The target is a glycosyl transferase family 1 domain-containing protein from Micrococcales, possibly a single domain of it.

Target sequence: MARHAFLVPADLPGPSGGLTYNRRVLAQWRAVGLDVEEVAVPGRWPEASPADRETLTRLASAHRRVLIDGIIASAAPDELAQAAASGTEISVLVHLPLPAESGLSFEDAQRLTASERATVGAGYTVVCTSAWAQADLQARYGLDAVAVAEPGVDPAPLASGSTPARLLFLGAVTPRKNPLSLLQALQGLTALPWTLVIAGPQAQDPDYAAEVRAAAQALPAGRAVVLGPAQGRDLQQLWEQTDLLVLPSVAETYGMVVTEALSRGIPAMVGSGTGAQAALSGDPEGPRDGLSIPGAAVDPEDSHAWSEVLRDWLSDVSLRQTWSTAAQAHRARLRSWTHAAQDLRTAIEW

The site combines a helix, acidic at one end and alanine-rich further along, with neighbouring glycine-containing loops. A 93-residue minibinder faces it mainly through a beta sheet.

Starting binder sequence: MSEEELVEEAREIIRELEEELERRKEEKEFEVEVRGYRAKVRRVSRFYYVLASNEEGNFSLVLLLDEKYRLLYLIALRDGKKIFSQQFLSRLS

The two are predicted to dock like this:
């Protein structure tokens, strides 16, 4: 058994930002010779069976040092306490607080809050992926110390875009990611030339995904399409043809897709008051170092405001050029996965 | 053993450990015998984790204590399976 193990969920559907983060960091750690084992933990976390919880205890206790994905760790305070008492050194990586996910009943959100509080308040090293997420965890749970290890992004060639301009939503089709409000904002803009692609997993909230598909079909033919997850060559083609990323999430810890857009010179519109706003500008209170913001942050619950900003961008070639130029300038400031992996390793003292 | 008896047993273990915890506070981990349990004590940040196992190895208590040795969390195990747990986290200040 390796001295270091990264416990990750085995059975969660992907792709997702959290799963990608785990995979990319592991790849970098192995590239620099860290002896780390990826341990796939079975179960429908955070709603795991008693048998899956017993498996977690055994897997964690079998290693000297573990990093555990928060979707598992925050759901399993008892199991972590048992492993810690047996001698395991535990760190927890929170990609998204459990109660922040959409579709939770009040009772489930209360239960998951109590469970997560018990985990993150138990003396383990806690790491999250942005300063926004750090502040959020501190406010939720009264934590004194939460380390930050931001995601990386790969360099990419500049996107060519499309004529008419292409908007891209890339992410899970859920109320938290909020693509329905984007479709509502675009309903009044059909006199302007544009196309929209919504690409991502649809299984987490099938009823919501059906609403999104119906709203897209209600637009004139050829305007909007809803696709499943895109990967490999298909994903690269989507990026190449994109002029604007649209991420109207109501909650977002970092928004890795934002920096992926910026690496291609693609500007973004994001939900204000989320971690994606910081990913867009590097500062939730505005740009630092004199760089222009490569897009806009807009209240994700205000589809009229989204419609007005989209109208301005679609109607004004100078504004489109300004945002594109800013996105290209931000490419020099983007963090690599090598830096992200080193930051995480430093935070957990591996 | 009832749930009330498990909590009382945990409190008796802590009471009997307090002098050892204070005397050995610079050690990151140690073992002692208390009330017929072999107790492994481990410090994690400001907390103490205690794994108290009976002689047969078929019954254990996992205790989480704060820096003042107050009980924050109790897990009881029989044959490696959780039979009871209780949080006392509302006592954190």
């Amino acid at each position: 058994m390796a001295r270091h193990a990264f416990l990750v969920p085995a059975d969660l559907p992907g792709p997702s930002g959290g799963l990608t983060y785990n995979r990319r960091v592991l790849a970098q750690w192995r590239a620099v010779g860290l002896d780390v084992e990826e341990v796939a933990v079975p179960g429908r976390w955070p709603e795991a069976s008693p048998a899956d919880r017993e498996t977690l205890t055994r897997l964690a206790s079998a290693h000297r040092r573990v990093l555990i994905d928060g979707i598992i760790a925050s759901a399993a305070p008892d199991e972590l306490a048992q492993a810690a008492a047996s001698g395991t050194e535990i760190s927890v990586l929170v990609h998204l607080p459990l109660p922040a996910e959409s579709g939770l009943s009040f009772e489930d959100a209360q239960r998951l809050t109590a469970s997560e509080r018990a985990t993150v308040g138990a003396g383990y090293t806690v790491v999250c992926t942005s300063a926004w997420a750090q502040a959020d965890l501190q406010a939720r749970y009264g934590l004194d110390a939460v380390a930050v290890a931001e995601p990386g992004v790969d360099p990419a060639p500049l996107a060519s875009g499309s004529t008419p301009a292409r908007l891209l939503f890339l992410g899970a089709v859920t109320p938290r990611k909020n693509p329905l409000s984007l479709l509502q904002a675009l309903q009044g803009l059909t006199a302007l030339p544009w196309t929209l692609v919504i690409a991502g997993p649809q299984a987490q909230d099938p009823d919501y995904a059906a609403e999104v598909r119906a709203a897209a079909q209600a637009l004139p033919a050829g305007r909007a399409v809803v696709l499943g997850p895109a990967q490999g060559r298909d994903l690269q083609q989507l990026w190449e043809q994109t002029d604007l990323l649209v991420l109207p999430s109501v909650a977002e810890t970092y928004g890795m897709v934002v920096t992926e857009a910026l690496s291609r010179g693609i500007p973004a519109m994001v939900g204000s008051g989320t971690g994606a706003q910081a990913a867009l500008s590097g500062d939730p209170e505005g740009p630092r170092d004199g760089l222009s913001i490569p897009g806009a942050a807009v209240d994700p619950e205000d589809s009229h405001a989204w419609s007005e900003v989209l109208r301005d961008w679609l109607s004004d070639v100078s504004l489109r050029q300004t945002w594109s130029t800013a996105a290209q300038a931000h490419r020099a400031r983007l963090r690599s996965w090598t830096h992200a992996a080193q930051d995480l390793r430093t935070a957990i003292e591996w | 053993m009832s749930e009330e008896e498990l909590v009382e047993e945990a409190r008796e273990i802590i009471r009997e450990l307090e002098e050892e915890l204070e005397r050995r506070k610079e050690e990151k981990e140690f073992e002692v015998e208390v009330r017929g349990y072999r107790a492994k004590v481990r410090r994690v940040s400001r907390f103490y984790y205690v794994l108290a196992s009976n002689e047969e190895g078929n019954f254990s208590l996992v205790l989480l204590l704060d820096e003042k040795y107050r009980l924050l969390y109790l897990i009881a195990l029989r044959d490696g399976k959780k039979i009871f747990s209780q949080q006392f986290l509302s006592r954190l200040s």

All structures and binding effects described here, however plausible, are computed rather than measured.

Candidate 1 changes K to T at position 82, where the binder's lysine forms a salt bridge with target D78. How is binding expected to compare with the starting design?

Result: Likely much impaired. No reliable bound arrangement emerges, plausibly because short, neutral threonine cannot replace the charge pair.

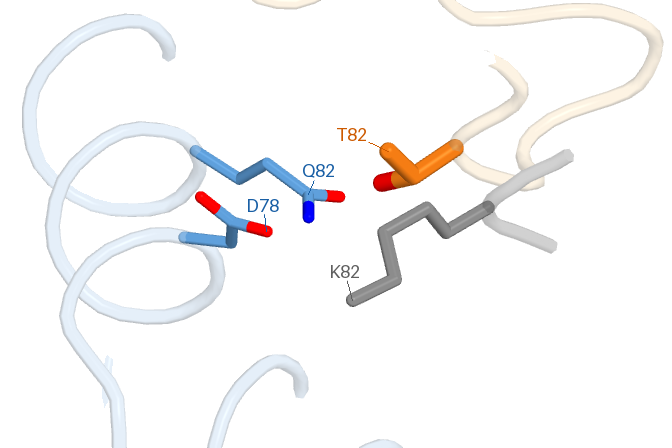
K to T at position 82 near target D78 and Q82, with the old side chain gray, the new one orange and target residues blue. Throughout, dashed lines are the polar contacts of just the one model drawn; the text follows the consensus of the predictions, so the two can differ.

Candidate 2 changes L to W at position 51, a strand site that grazes target A85. What is the impact on binding strength?

Result: Predicted strength falls sharply, and the binder's placement becomes uncertain. Tryptophan may be too bulky to fit against the helix.

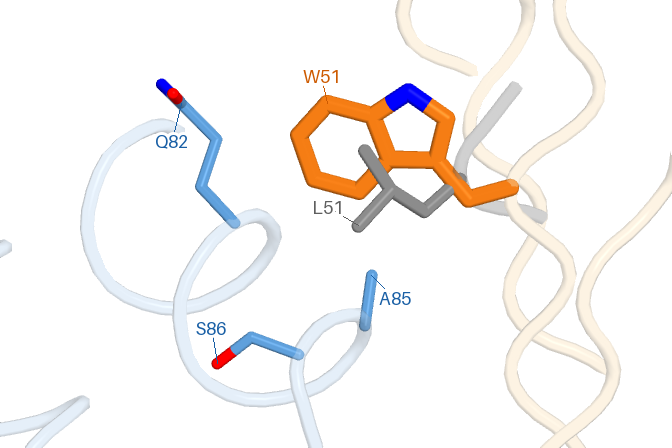
L to W at position 51, with target Q82, A85 and S86.

Candidate 3 changes F to Q at position 47, whose ring rests on target loop residues A122 and G123. Would this mature affinity?

Result: No, predicted affinity erodes severely. The binder has no dependable placement, perhaps because polar glutamine covers this loop poorly.

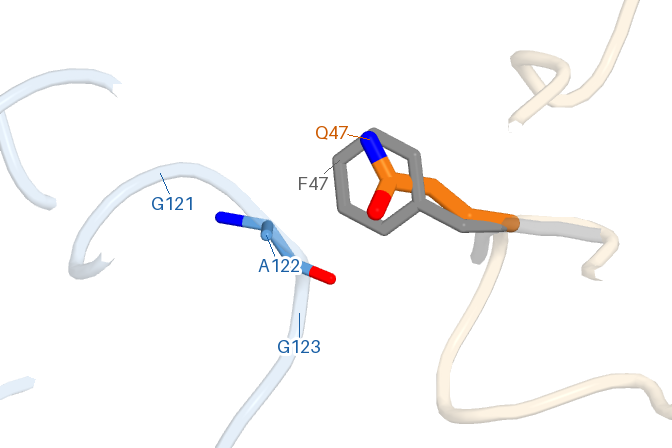
F to Q at position 47, overlaid on the earlier pose beside target G121, A122 and G123.

Candidate 4 changes R to K at position 42, Y to N at position 49 and K to D at position 81. Binder R42 hydrogen-bonds to the target backbone at A84, G87 and T88. Binder Y49 lies against target A81, A84, A85 and Y124, hydrogen-bonding to Y124 and the A122 backbone. Binder K81 skims target E54. Does the binder become less sticky?

Result: Yes, it is predicted to be far less sticky, with no convincing complex. Disrupting the R42 and Y49 contacts is a likely cause, but the edits cannot be separated.

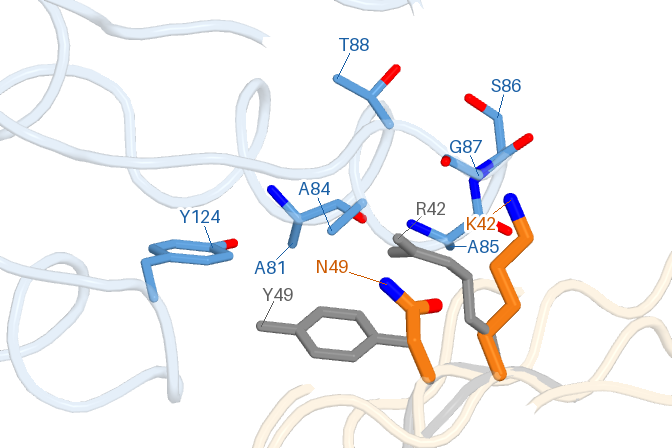
Y to N at position 49 and R to K at position 42, overlaid on the earlier pose near target A84, G87 and Y124.

Candidate 5 changes I to Y at position 75, a strand site nestled against target D78. What happens to binding?

Result: It likely drops steeply. No clear binding mode appears, and the larger ring may crowd the helix.

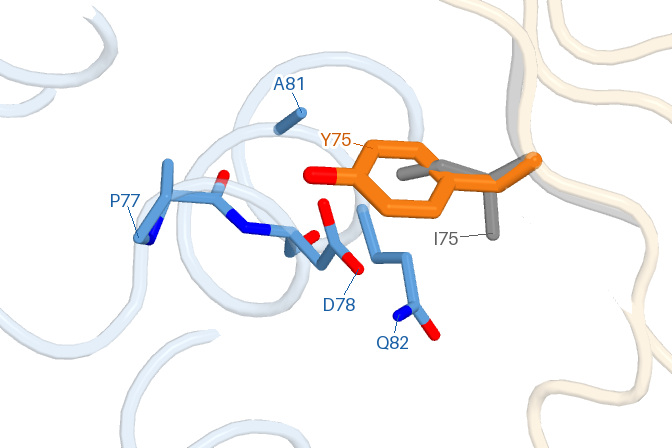
I to Y at position 75, overlaid on the earlier pose beside target P77, D78, A81 and Q82.

Candidate 6 changes R to H at position 42, Y to I at position 49 and Q to T at position 87. Binder R42 and Y49 hydrogen-bond to the target backbone, while Q87 only brushes target A118. What is expected relative to the best design so far?

Result: Binding is likely much impaired, and the bound geometry is unresolved. Lost hydrogen bonds could explain this, though no single edit can be blamed.

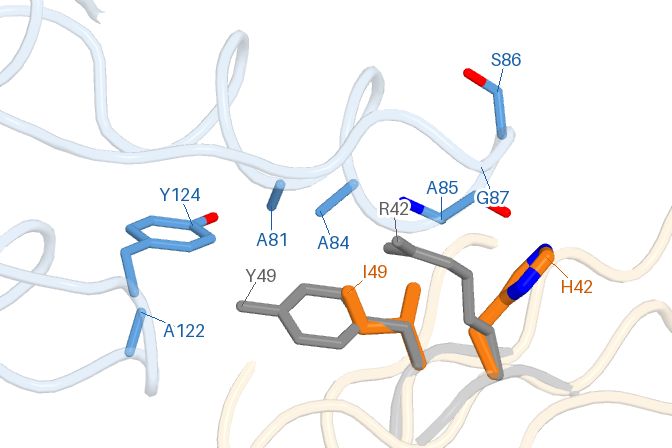
Y to I at position 49 and R to H at position 42, overlaid on the earlier pose near target A84, G87, A122 and Y124.

Candidate 7 changes only R to M at position 42, the partner of the target backbone at A84, G87 and T88. How is binding strength affected?

Result: Computed strength decreases greatly, with no trustworthy placement. Methionine is long but cannot donate side-chain hydrogen bonds, suggesting that arginine's polar tip matters.

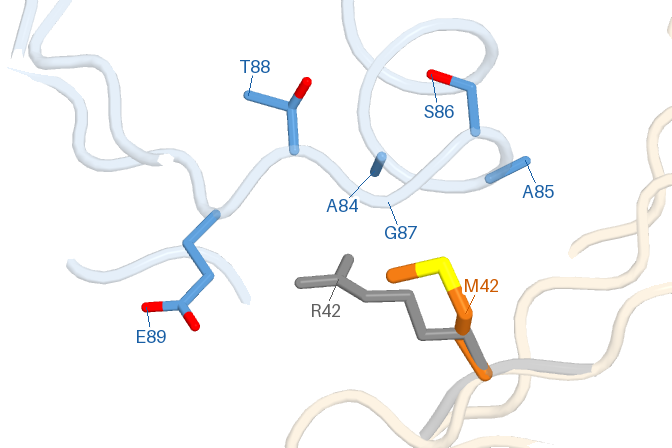
R to M at position 42, overlaid on the earlier pose beside target A84 through E89.

Candidate 8 changes F to M at position 47, replacing the ring over target A122 and G123. Is this an affinity-maturing edit?

Result: No, modelled affinity erodes badly, leaving the complex uncertain. Hydrophobicity alone seems insufficient, and a flat ring may fit the glycine-rich surface better.

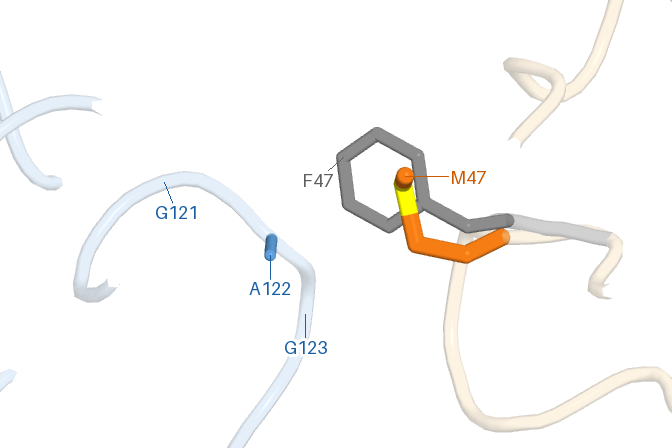
F to M at position 47, overlaid on the earlier pose beside target G121, A122 and G123.

Candidate 9 changes V to Y at position 44, K to H at position 82 and S to N at position 85. Binder V44 grazes target G123, while K82 and S85 hold target D78 by a salt bridge and a hydrogen bond. Is the binder less sticky?

Result: Yes, far less by prediction, and it cannot be placed reliably. A weaker hold on D78 would fit candidate 1, although any of these edits could contribute.

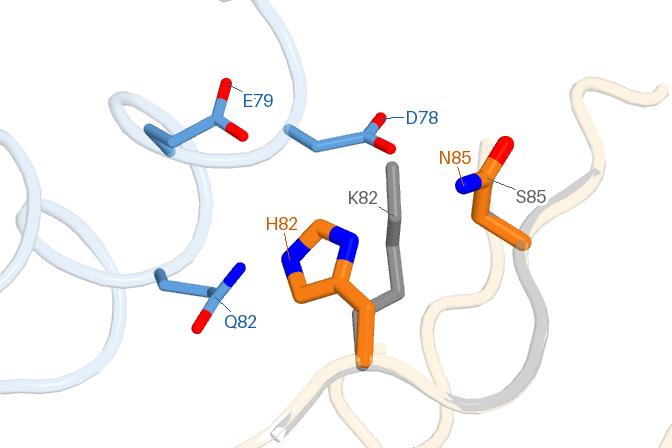
K to H at position 82 and S to N at position 85, overlaid on the earlier pose near target D78, E79 and Q82.

Candidate 10 changes Y to V at position 73, a strand site that leans on target P77 and D78 and hydrogen-bonds to D78. What happens to binding?

Result: It likely rises greatly, making this the best design so far. Binder V73 scarcely reaches D78, but L51 now presses against target A85 and S86, and binder V62 against target Q82. Removing the ring may let the sheet settle onto the helix.

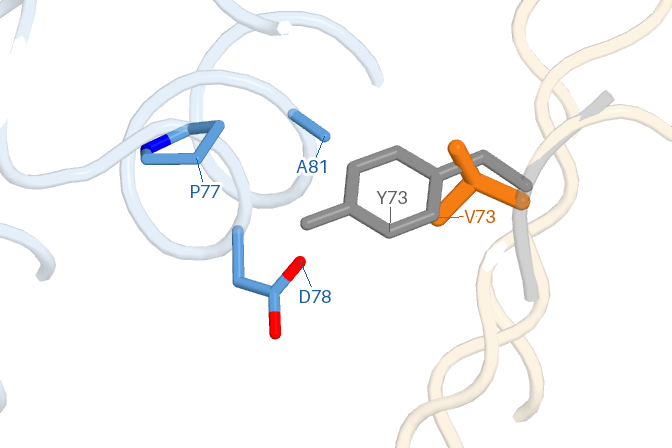
Y to V at position 73, with target P77, D78 and A81.

Candidate 11 keeps V73 and changes V to I at position 7, L to V at position 64 and Q to N at position 87. Binder V7, in a helix, has no lasting target contact. On the sheet, L64 brushes target A122, and Q87 brushes target P77 and A118. What is the expected outcome?

Result: Binding is likely much improved, and all three edits carry forward. Binder I7 still lacks steady contact, V64 grazes target A81, and N87 grazes target A118. Binder V44 gains packing against target G123 and Y124. Shorter side chains may permit a closer fit, but no edit earns individual credit.

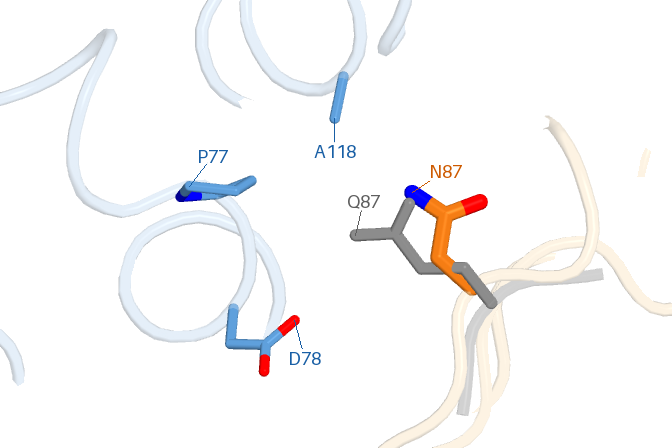
Q to N at position 87, with target P77, D78 and A118.

Candidate 12 changes K to T at position 82 in this new background, where the lysine forms salt bridges with target D78 and E79. What is the impact on binding strength?

Result: Predicted strength decreases sharply. The binder sits differently, with T82 hydrogen-bonding to target Q321 and Q328. The lysine's charge probably helps anchor the original arrangement.

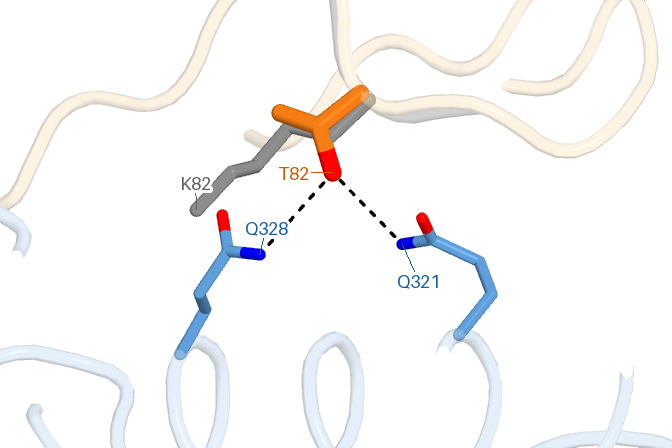
K to T at position 82, with the old binder overlaid on the new pose near target Q321 and Q328.

Candidate 13 changes L to N at position 51, which now rests against target A85 and S86. Would this mature affinity?

Result: No, predicted affinity erodes. Binder N51 keeps only the A85 contact, suggesting that nonpolar leucine fills this spot better. A new hydrogen bond from binder N87 to target D78 and packing of binder L89 against target A118 and A122 do not compensate.

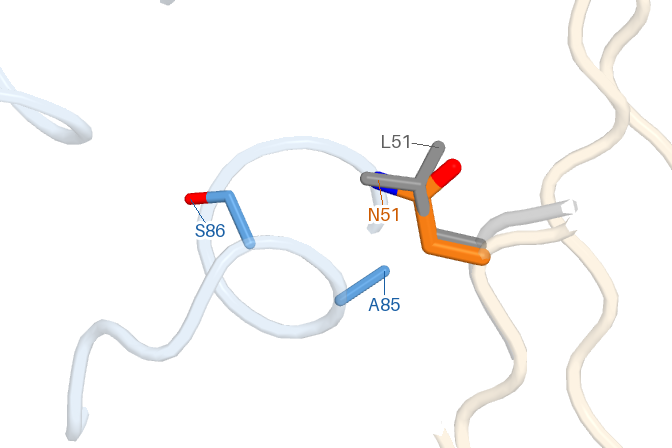
L to N at position 51, with target A85 and S86.

Candidate 14 changes S to P at position 45, a loop site touching target G123. Does the binder become less sticky?

Result: No, it is predicted to be about equally sticky. Binder P45 has no steady contact, V44 loses its packing, and Y49 loses target A81. Gains may offset this: binder R46 forms a salt bridge with target D144, and binder L89 meets target A118 and G121. The edit is not kept.

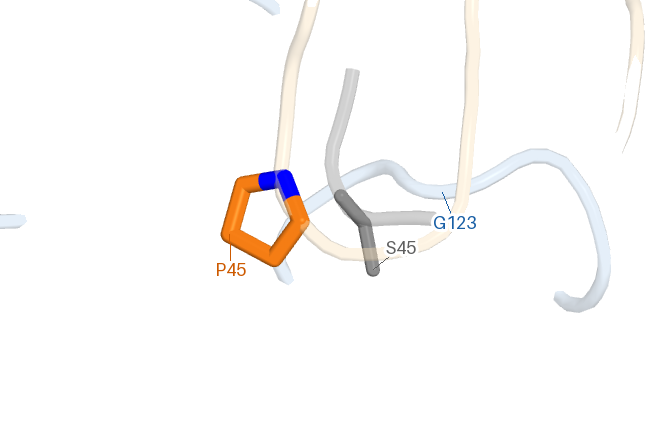
S to P at position 45, with target G123.

Candidate 15 changes V to F at position 50, a strand site in marginal contact with target A85. What happens to binding?

Result: It likely stays put, and valine is retained. Binder F50 remains marginal, perhaps because it points away. Binder N87 gains a hydrogen bond to target D78, and binder L89 meets target A118 and A122, without evident benefit.

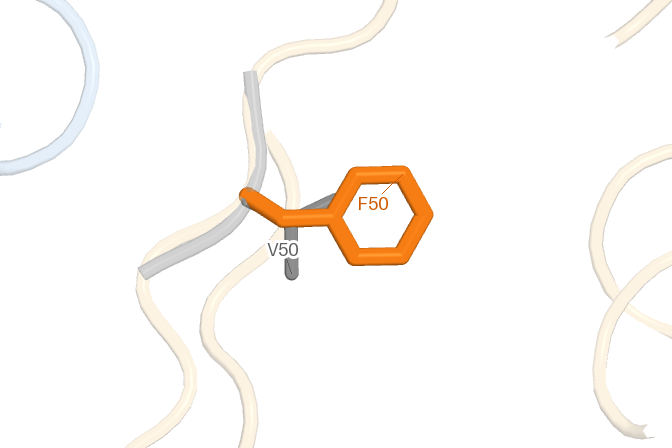
V to F at position 50, with no target residue near enough to draw.

Candidate 16 changes F to Y at position 47, whose ring covers target G121, A122 and G123. How is binding expected to compare with the best design so far?

Result: Likely impaired. Binder Y47 still covers A122 and G123 but trades G121 packing for a backbone hydrogen bond, which may not repay the cost of stripping water from the hydroxyl.

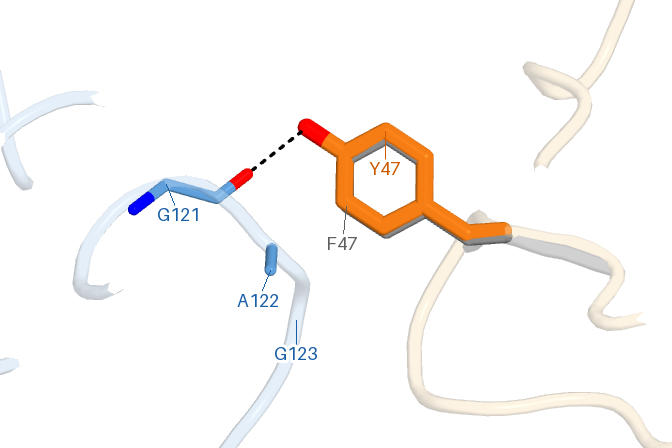
F to Y at position 47, with target G121, A122 and G123.

The best design overall is candidate 11, carrying I7, V64, V73 and N87. It is predicted to bind far better than the start, with a confidently modelled interface.

Final binder sequence: MSEEELIEEAREIIRELEEELERRKEEKEFEVEVRGYRAKVRRVSRFYYVLASNEEGNFSLVLVLDEKYRLLVLIALRDGKKIFSQNFLSRLS

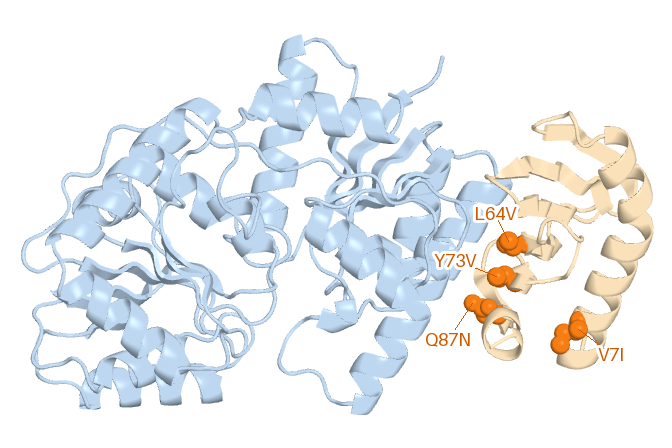
The final complex, with the target pale blue, the binder pale orange and side chains that differ from the start as orange spheres.

The predictions favor a binder that meets target D78 and E79 with positively charged K82, supported by a hydrogen bond from S85 to D78. Along the target's exposed backbone, they favor hydrogen-bond donors such as R42 and a plain aromatic ring at position 47. Binder Y49 supplies both packing and hydrogen bonds, though it is never edited alone.

Against the target helix, they favor modest nonpolar side chains: binder L51, V62, I75 and L77, with small V73 alongside. They disfavor bulky aromatics at binder positions 51, 73 and 75, polar asparagine at 51, loss of the positive side chains at 42 and 82, and replacement of F47, even by tyrosine.